Side-chain replacements in a minibinder against a Streptobacillus moniliformis regulator

The starting design was an 83-residue minibinder that laid its first and third helices against a largely helical surface of an XRE family transcriptional regulator from Streptobacillus moniliformis. All structures and binding outcomes were computed, not measured.

Target sequence: MKIGEKLKIVREELNFTIKDISRLTKIPIPTLYGYENGHIKNIPNDKLVILANLYGKDLSYFLDFKKDNIILNHEMKLLDSLLTINEEIIIQLTGDEKIANEINYYMIKRIKKNLINKH

Starting binder sequence: QKKKTLGEVLEKNLDRFIDSVKEYVSEDEIKELKKKADRIAKIVPKLEDLDPNDPTSLEILIEVQDGLEDLFVKVIQDMRKKQ

Modelled complex:
């Protein structure tokens, strides 16, 4: 499932409109539509963190590791467990969930790079 | 306010993480994963003294993240050996 599709599903599950999300996040309405329909393929890290926090989801929920097959389907739960450990450490230290989500995003990118480079 | 220490959080969650993978890897591989987890836990005293405004605090956080990344990569490598 693409990241934009996950964003839409969660927004609708929470009964938010795009207008609601735009008001709460200050992300323009056209940009949010572009995220959800896939026209904007690279969602900025800071915007994805804001949306994940608003939706009450870990950043890993929205990242589509399956698409590139670097991290396999049955490995995703283990990745989420690791990210939760790191998130708890960062939140206890800083009190800032946004910082924790941002650091986890970069950790995911480094893990993927390490898994590729082992070939 | 009774919060768990960073060390207690880290150690407990690492134990749960290793337990979650034990059905996918060998007993010898579990021993090595526990050694990696123990190294991460030894960083804990440094974490409890951190000042978020101190630049050296970033170095200690990076050390924790490097340890977690190394642990995860090792787990994936061990699981993939079994195909």
């Amino acid at each position: 499932m693409k990241i934009g599709e996950k964003l839409k599903i969660v927004r609708e599950e929470l009964n938010f409109t795009i207008k609601d999300i735009s008001r709460l996040t200050k992300i323009p309405i056209p940009t949010l539509y572009g995220y959800e329909n896939g026209h904007i393929k690279n969602i900025p890290n800071d915007k994805l963190v804001i949306l994940a926090n608003l939706y009450g989801k870990d950043l890993s929920y929205f990242l589509d590791f399956k698409k590139d097959n670097i991290i396999l389907n049955h490995e995703m739960k283990l990745l989420d467990s690791l990210l939760t450990i790191n998130e708890e450490i960062i939140i206890q230290l800083t009190g800032d969930e946004k910082i924790a989500n941002e650091i986890n995003y970069y950790m995911i990118k480094r893990i993927k790079k390490n898994l590729i480079n082992k070939h | 306010q009774k919060k768990k220490t960073l060390g207690e959080v880290l150690e407990k969650n690492l134990d749960r993480f290793i337990d979650s993978v034990k059905e996918y890897v060998s007993e010898d591989e579990i021993k090595e994963l526990k050694k990696k987890a123990d190294r991460i836990a030894k960083i804990v005293p440094k974490l409890e003294d951190l000042d978020p405004n101190d630049p050296t605090s970033l170095e200690i956080l990076i050390e924790v993240q490097d340890g977690l990344e190394d642990l995860f990569v090792k787990v994936i490598q061990d699981m993939r050996k079994k195909q």

In the binder's first helix, L6, L10, F17 and V21 covered a nonpolar stretch that included target I89, L82 and L78. From its third helix, L68 and F72 converged on target L82, while E69 and R80 formed salt bridges with target R110 and E75, respectively. Each candidate was made from, and compared with, the best design so far, termed the parent sequence. Residues below are the binder's unless assigned to the target.

The first candidate combined L68K and E69L. L68 had rested against target L82, N86 and M107, and E69 against target M107, R110 and I111. Against the parent sequence, the pair was predicted to leave a far poorer binder. K68 retained only target L82, and L69 kept its packing without the salt bridge. A charge in nonpolar surroundings and the lost ion pair could each have contributed.

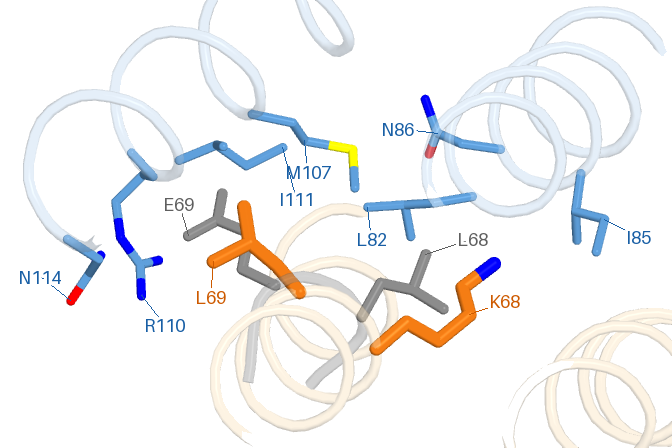
L68K and E69L with target L82, N86, M107 and R110, showing old side chains in gray, new ones in orange and target residues in blue. Each close-up shows one of several predicted models, with close polar atoms joined by dashes; the text goes by what most predictions agree on, which may be fewer bonds.

N13L and R80M came next. N13 had touched target I85 and hydrogen-bonded to target E88, while R80 had engaged target E75 and the backbone of target I70. Adding both replacements was expected to make binding much weaker. No reliable pose emerged, possibly because neither new side chain could supply those polar bonds.

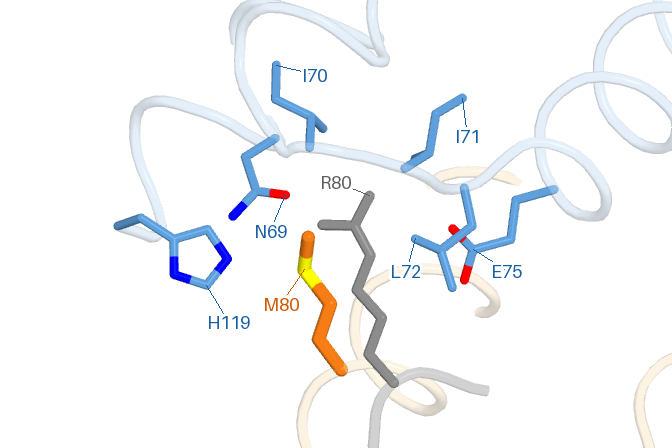
R80M beside target I70, I71 and E75.

R80L alone replaced the arginine that had linked to target I70 and E75. With it present, the binder's modelled hold loosened sharply. The complex could not be placed with confidence, suggesting that arginine's charge and hydrogen bonding secured this end of the interface.

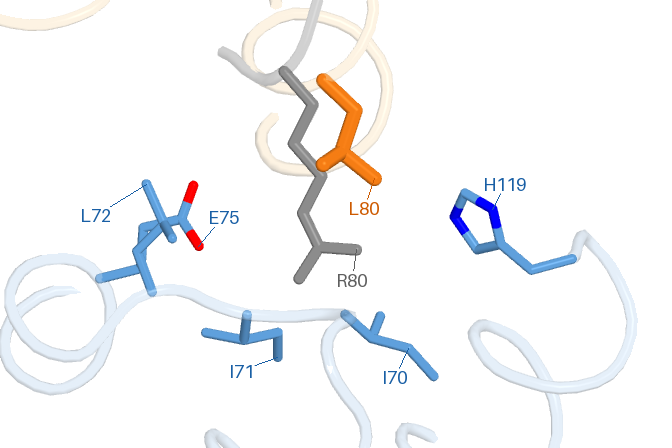
R80L beside target I70, L72 and E75.

L47F changed a loop residue that had no consistent target contact. All told, the variant was predicted to bind more strongly, and it became the parent sequence. F47 also made no lasting contact, so the interface did not explain the gain.

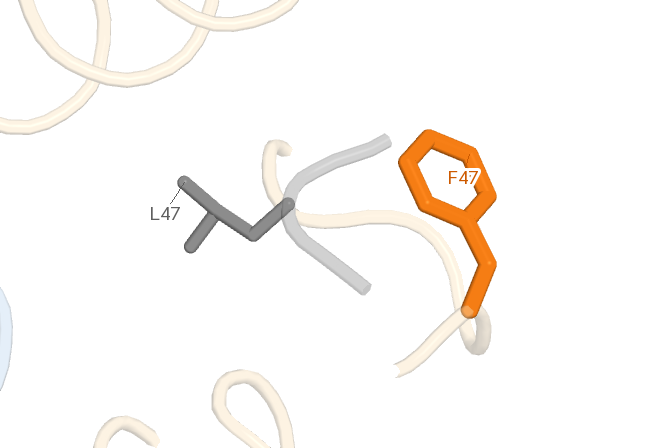
L47F, with the old binder superimposed on the new pose and no target residue near enough to draw.

V9R was then paired with Q65N. In the parent sequence, V9 had only grazed target E88 and Q92, and Q65 had lain against target M107. Carrying both, the binder was computed to be stronger, and both were carried forward. R9 packed against target E88 and formed a salt bridge with it, while N65 hydrogen-bonded to target N86. Elsewhere, S57 met target L93 and V64 met target I89, although N13 lost its hydrogen bond. Either new polar pairing might have accounted for the gain.

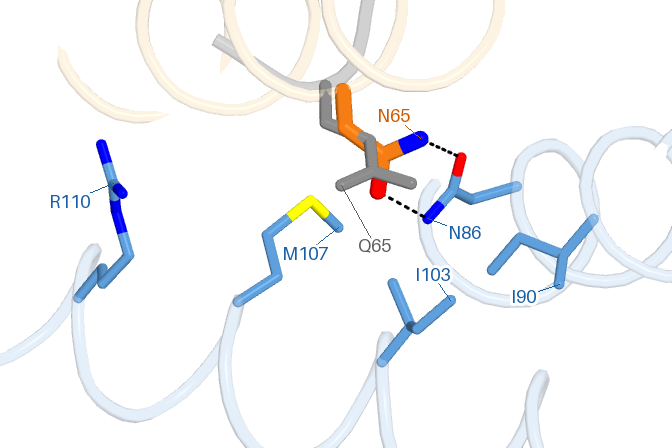
Q65N with target N86, I103 and M107.

The next candidate joined the reversion F47L to L68I. F47 had lacked a stable target partner, whereas L68 had contacted target L82 and N86. Relative to the parent sequence, these replacements were predicted to leave a much poorer binder. L47 brushed target I89, and I68 kept both partners and added target M107, but P52, S57 and V64 lost contacts. Undoing the earlier gain probably mattered, and isoleucine's branching near the backbone may also have shifted the fit.

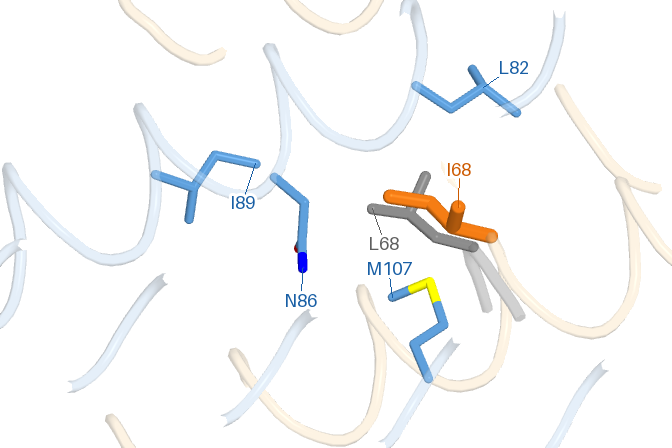
L68I among target L82, N86, I89 and M107.

L14M and L68G altered one leucine that had skimmed target I85 and another seated on target L82 and N86. Adding them was expected to weaken binding greatly. No dependable pose was obtained. Glycine removes side-chain packing and destabilizes helices, a plausible cause, though its effect was not separated from that of L14M.

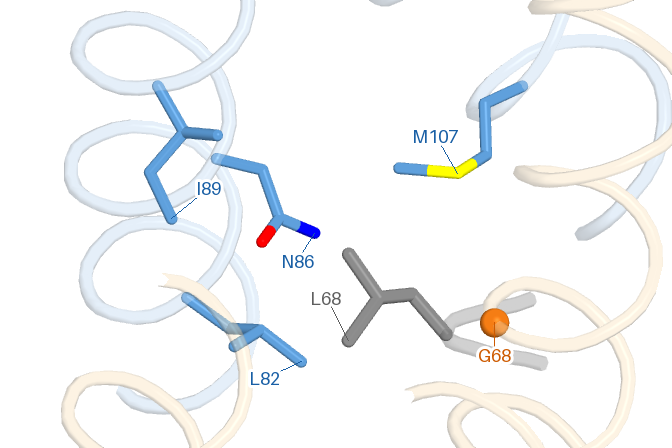
L68G among target L82, N86, I89 and M107.

L68I was also combined with I76F. L68 had touched target L82 and N86, and I76 had touched target E75 and L115. With both present, the predicted hold loosened severely. The binding arrangement was uncertain, leaving no contacts from which to apportion the loss.

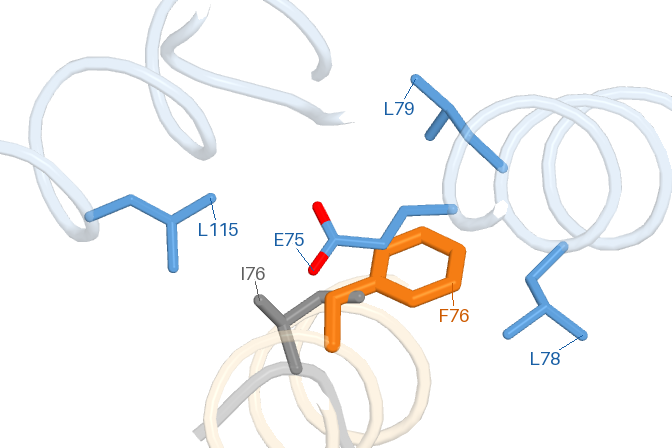
I76F with target E75, L78, L79 and L115, the variant overlaid on the earlier design's pose.

Another candidate paired I76F, at the site facing target E75 and L115, with L10V, where leucine had met target I89. Overall, this variant was computed to bind far more weakly. V10 added target I85 and F76 added target I70 and I71, while L6, R9 and P52 lost packing contacts. The local additions may have come at the cost of the fit elsewhere.

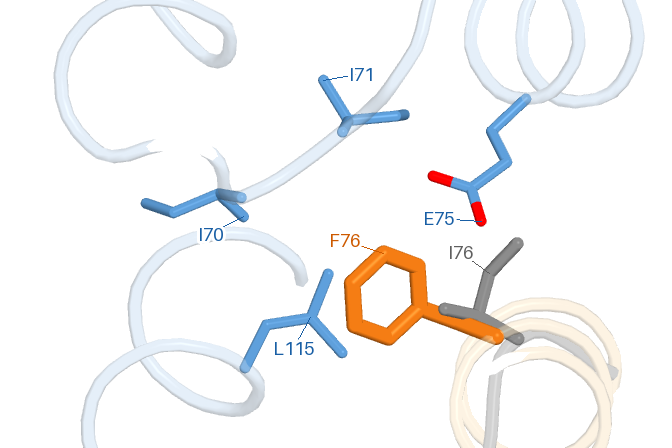
I76F with target I70, I71, E75 and L115.

L68W and I76H put rings in place of the leucine at target L82 and N86 and the isoleucine at target E75 and L115. Carrying them, the binder was predicted to be far weaker than the parent sequence. It had no well-defined pose, perhaps because the rings fitted poorly where aliphatic side chains had sat.

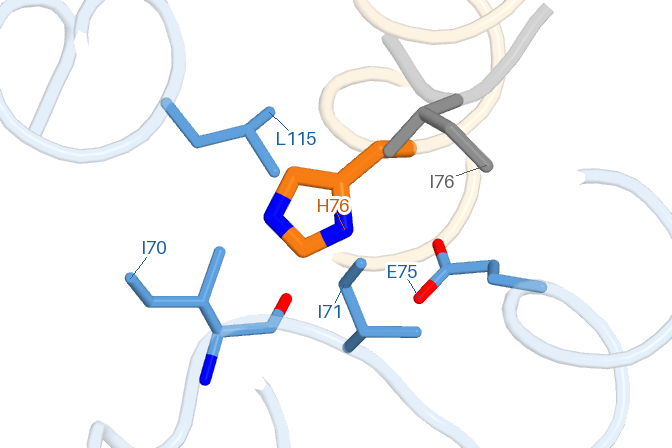
I76H with target I70, I71, E75 and L115.

F72M replaced the ring lying among target L78, L79, L82 and I111. Against the parent sequence, it was predicted to leave binding about unchanged, and it was not kept. M72 lost target L78 but reached target L83 and M107, suggesting that a long, flexible nonpolar side chain could fill this site comparably.

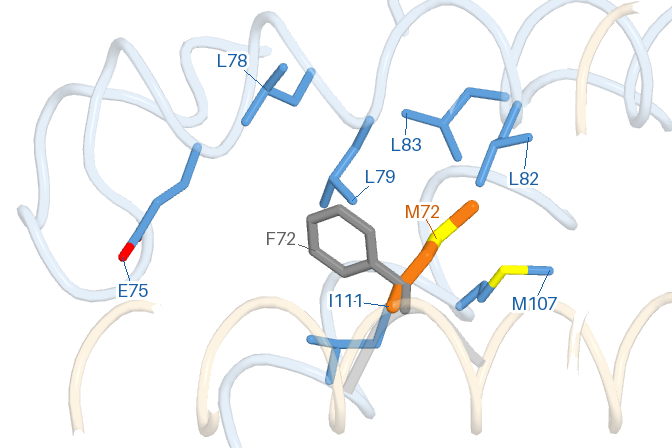
F72M among target L78, L79, L82, L83, M107 and I111.

I76F was then made alone, at the contact with target E75 and L115. Adding it was expected to make binding much weaker. No trustworthy pose resulted. This replacement therefore sufficed for a large predicted loss, probably because the ring was too bulky for the original fit.

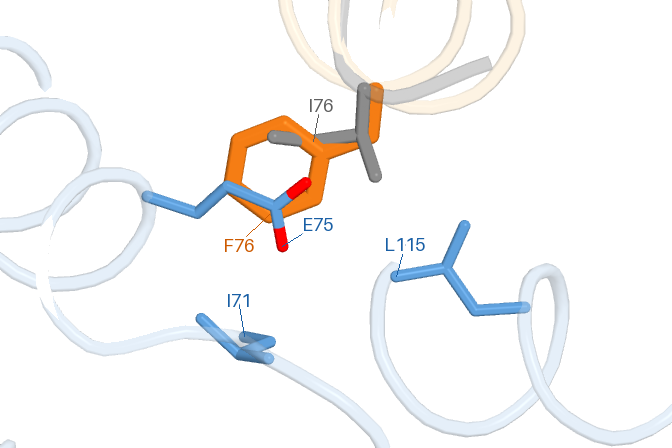
I76F beside target I71, E75 and L115.

N65I and F72L changed the asparagine bonded to target N86 and the ring contacting target L78, L79, L82 and I111. With these present, the modelled hold loosened greatly. I65 leaned on target I103 without the hydrogen bond, and L72 no longer reached target L78. Because M72 had lost that same contact with little effect, the missing bond was a plausible cause, although neither replacement was isolated.

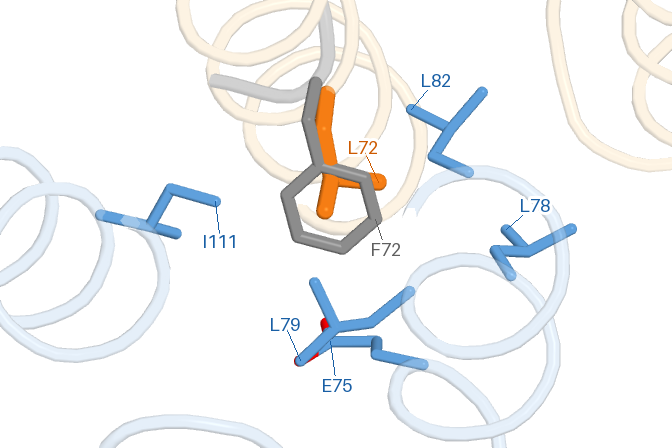
F72L among target L78, L79, L82 and I111.

I76V shortened the side chain resting on target E75 and L115. On balance, the variant was predicted to bind more weakly. V76 kept both partners, but L68 lost target L82 and E69 lost a hydrogen bond to target N114. Together with I76F, this suggested a narrow size preference at position 76.

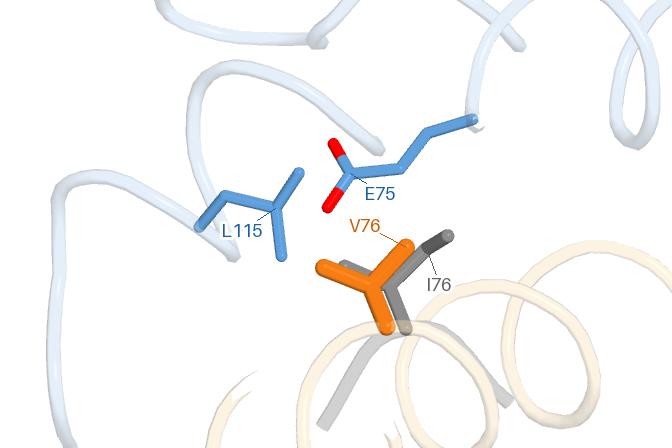
I76V with target E75 and L115.

V64I enlarged a residue that had touched target I89. Carrying it, the binder was computed to be weaker than the parent sequence. I64 retained that contact, but packing of R9 on target E88 and of S57 on target L93 disappeared. The extra carbon may have nudged the surfaces apart.

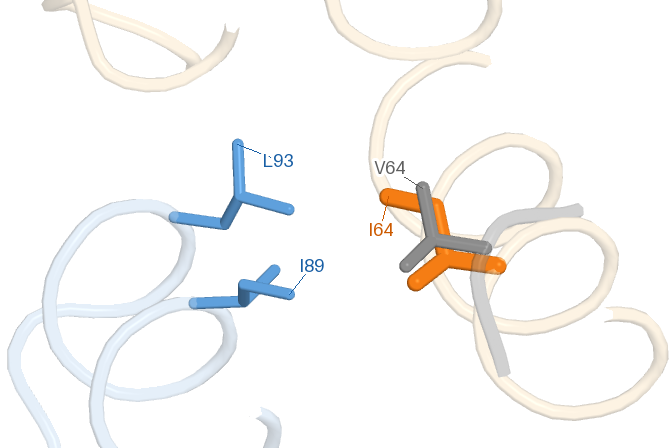
V64I with target I89 and L93.

N13K introduced a positive charge where asparagine had lain against target I85. Compared with the parent sequence, it was predicted to leave a far poorer binder. K13 kept that contact and formed a salt bridge with target E88, but L6 and R9 stopped packing against this glutamate. The lysine may have competed for a partner already engaged by R9.

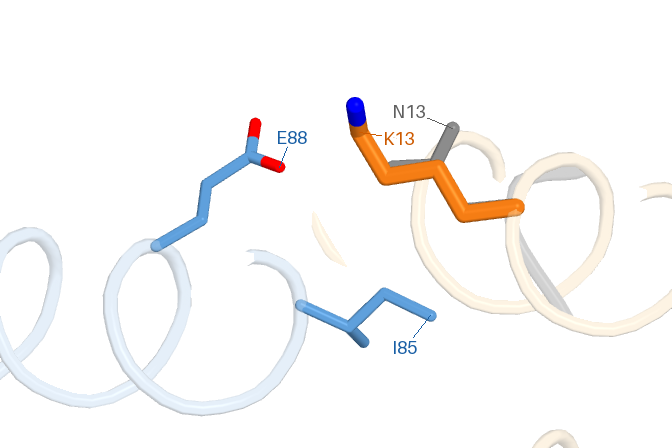
N13K with target I85 and E88.

The best design overall carried L47F, V9R and Q65N. It was predicted to bind far better than the starting design, through a confidently modelled interface.

Final binder sequence: QKKKTLGERLEKNLDRFIDSVKEYVSEDEIKELKKKADRIAKIVPKFEDLDPNDPTSLEILIEVNDGLEDLFVKVIQDMRKKQ

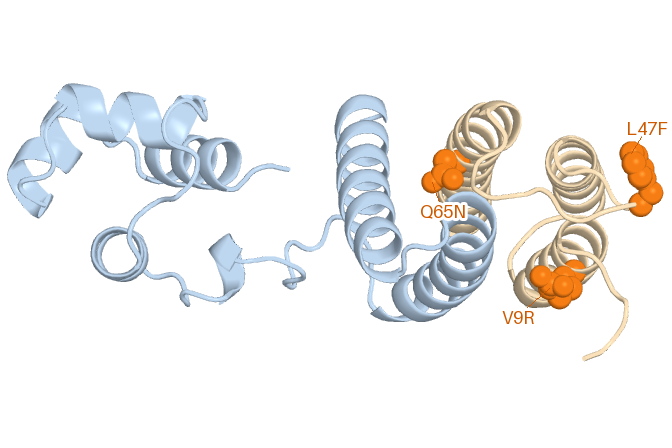
The final complex, with the target in pale blue, the binder in pale orange and the side chains changed by V9R, L47F and Q65N as orange spheres.

Taken together, the predictions favored a closely fitted nonpolar face: L6, L10 and V64 against target I89, F17 and L68 against target L82, and isoleucine at 76 against target E75 and L115. Position 72 accepted phenylalanine or methionine. Around this face they favored arginine at 80 for target E75 and the target I70 backbone, and, as a pair, arginine at 9 for target E88 and asparagine at 65 for target N86. Phenylalanine was preferred at 47 for reasons the contacts did not reveal. L68 and E69, the partner of target R110, appeared worth retaining, though each was changed only alongside another residue. The predictions argued against stripping the polar side chain from 80, enlarging or shortening 76, enlarging 64, and placing a second positive charge near target E88 at 13.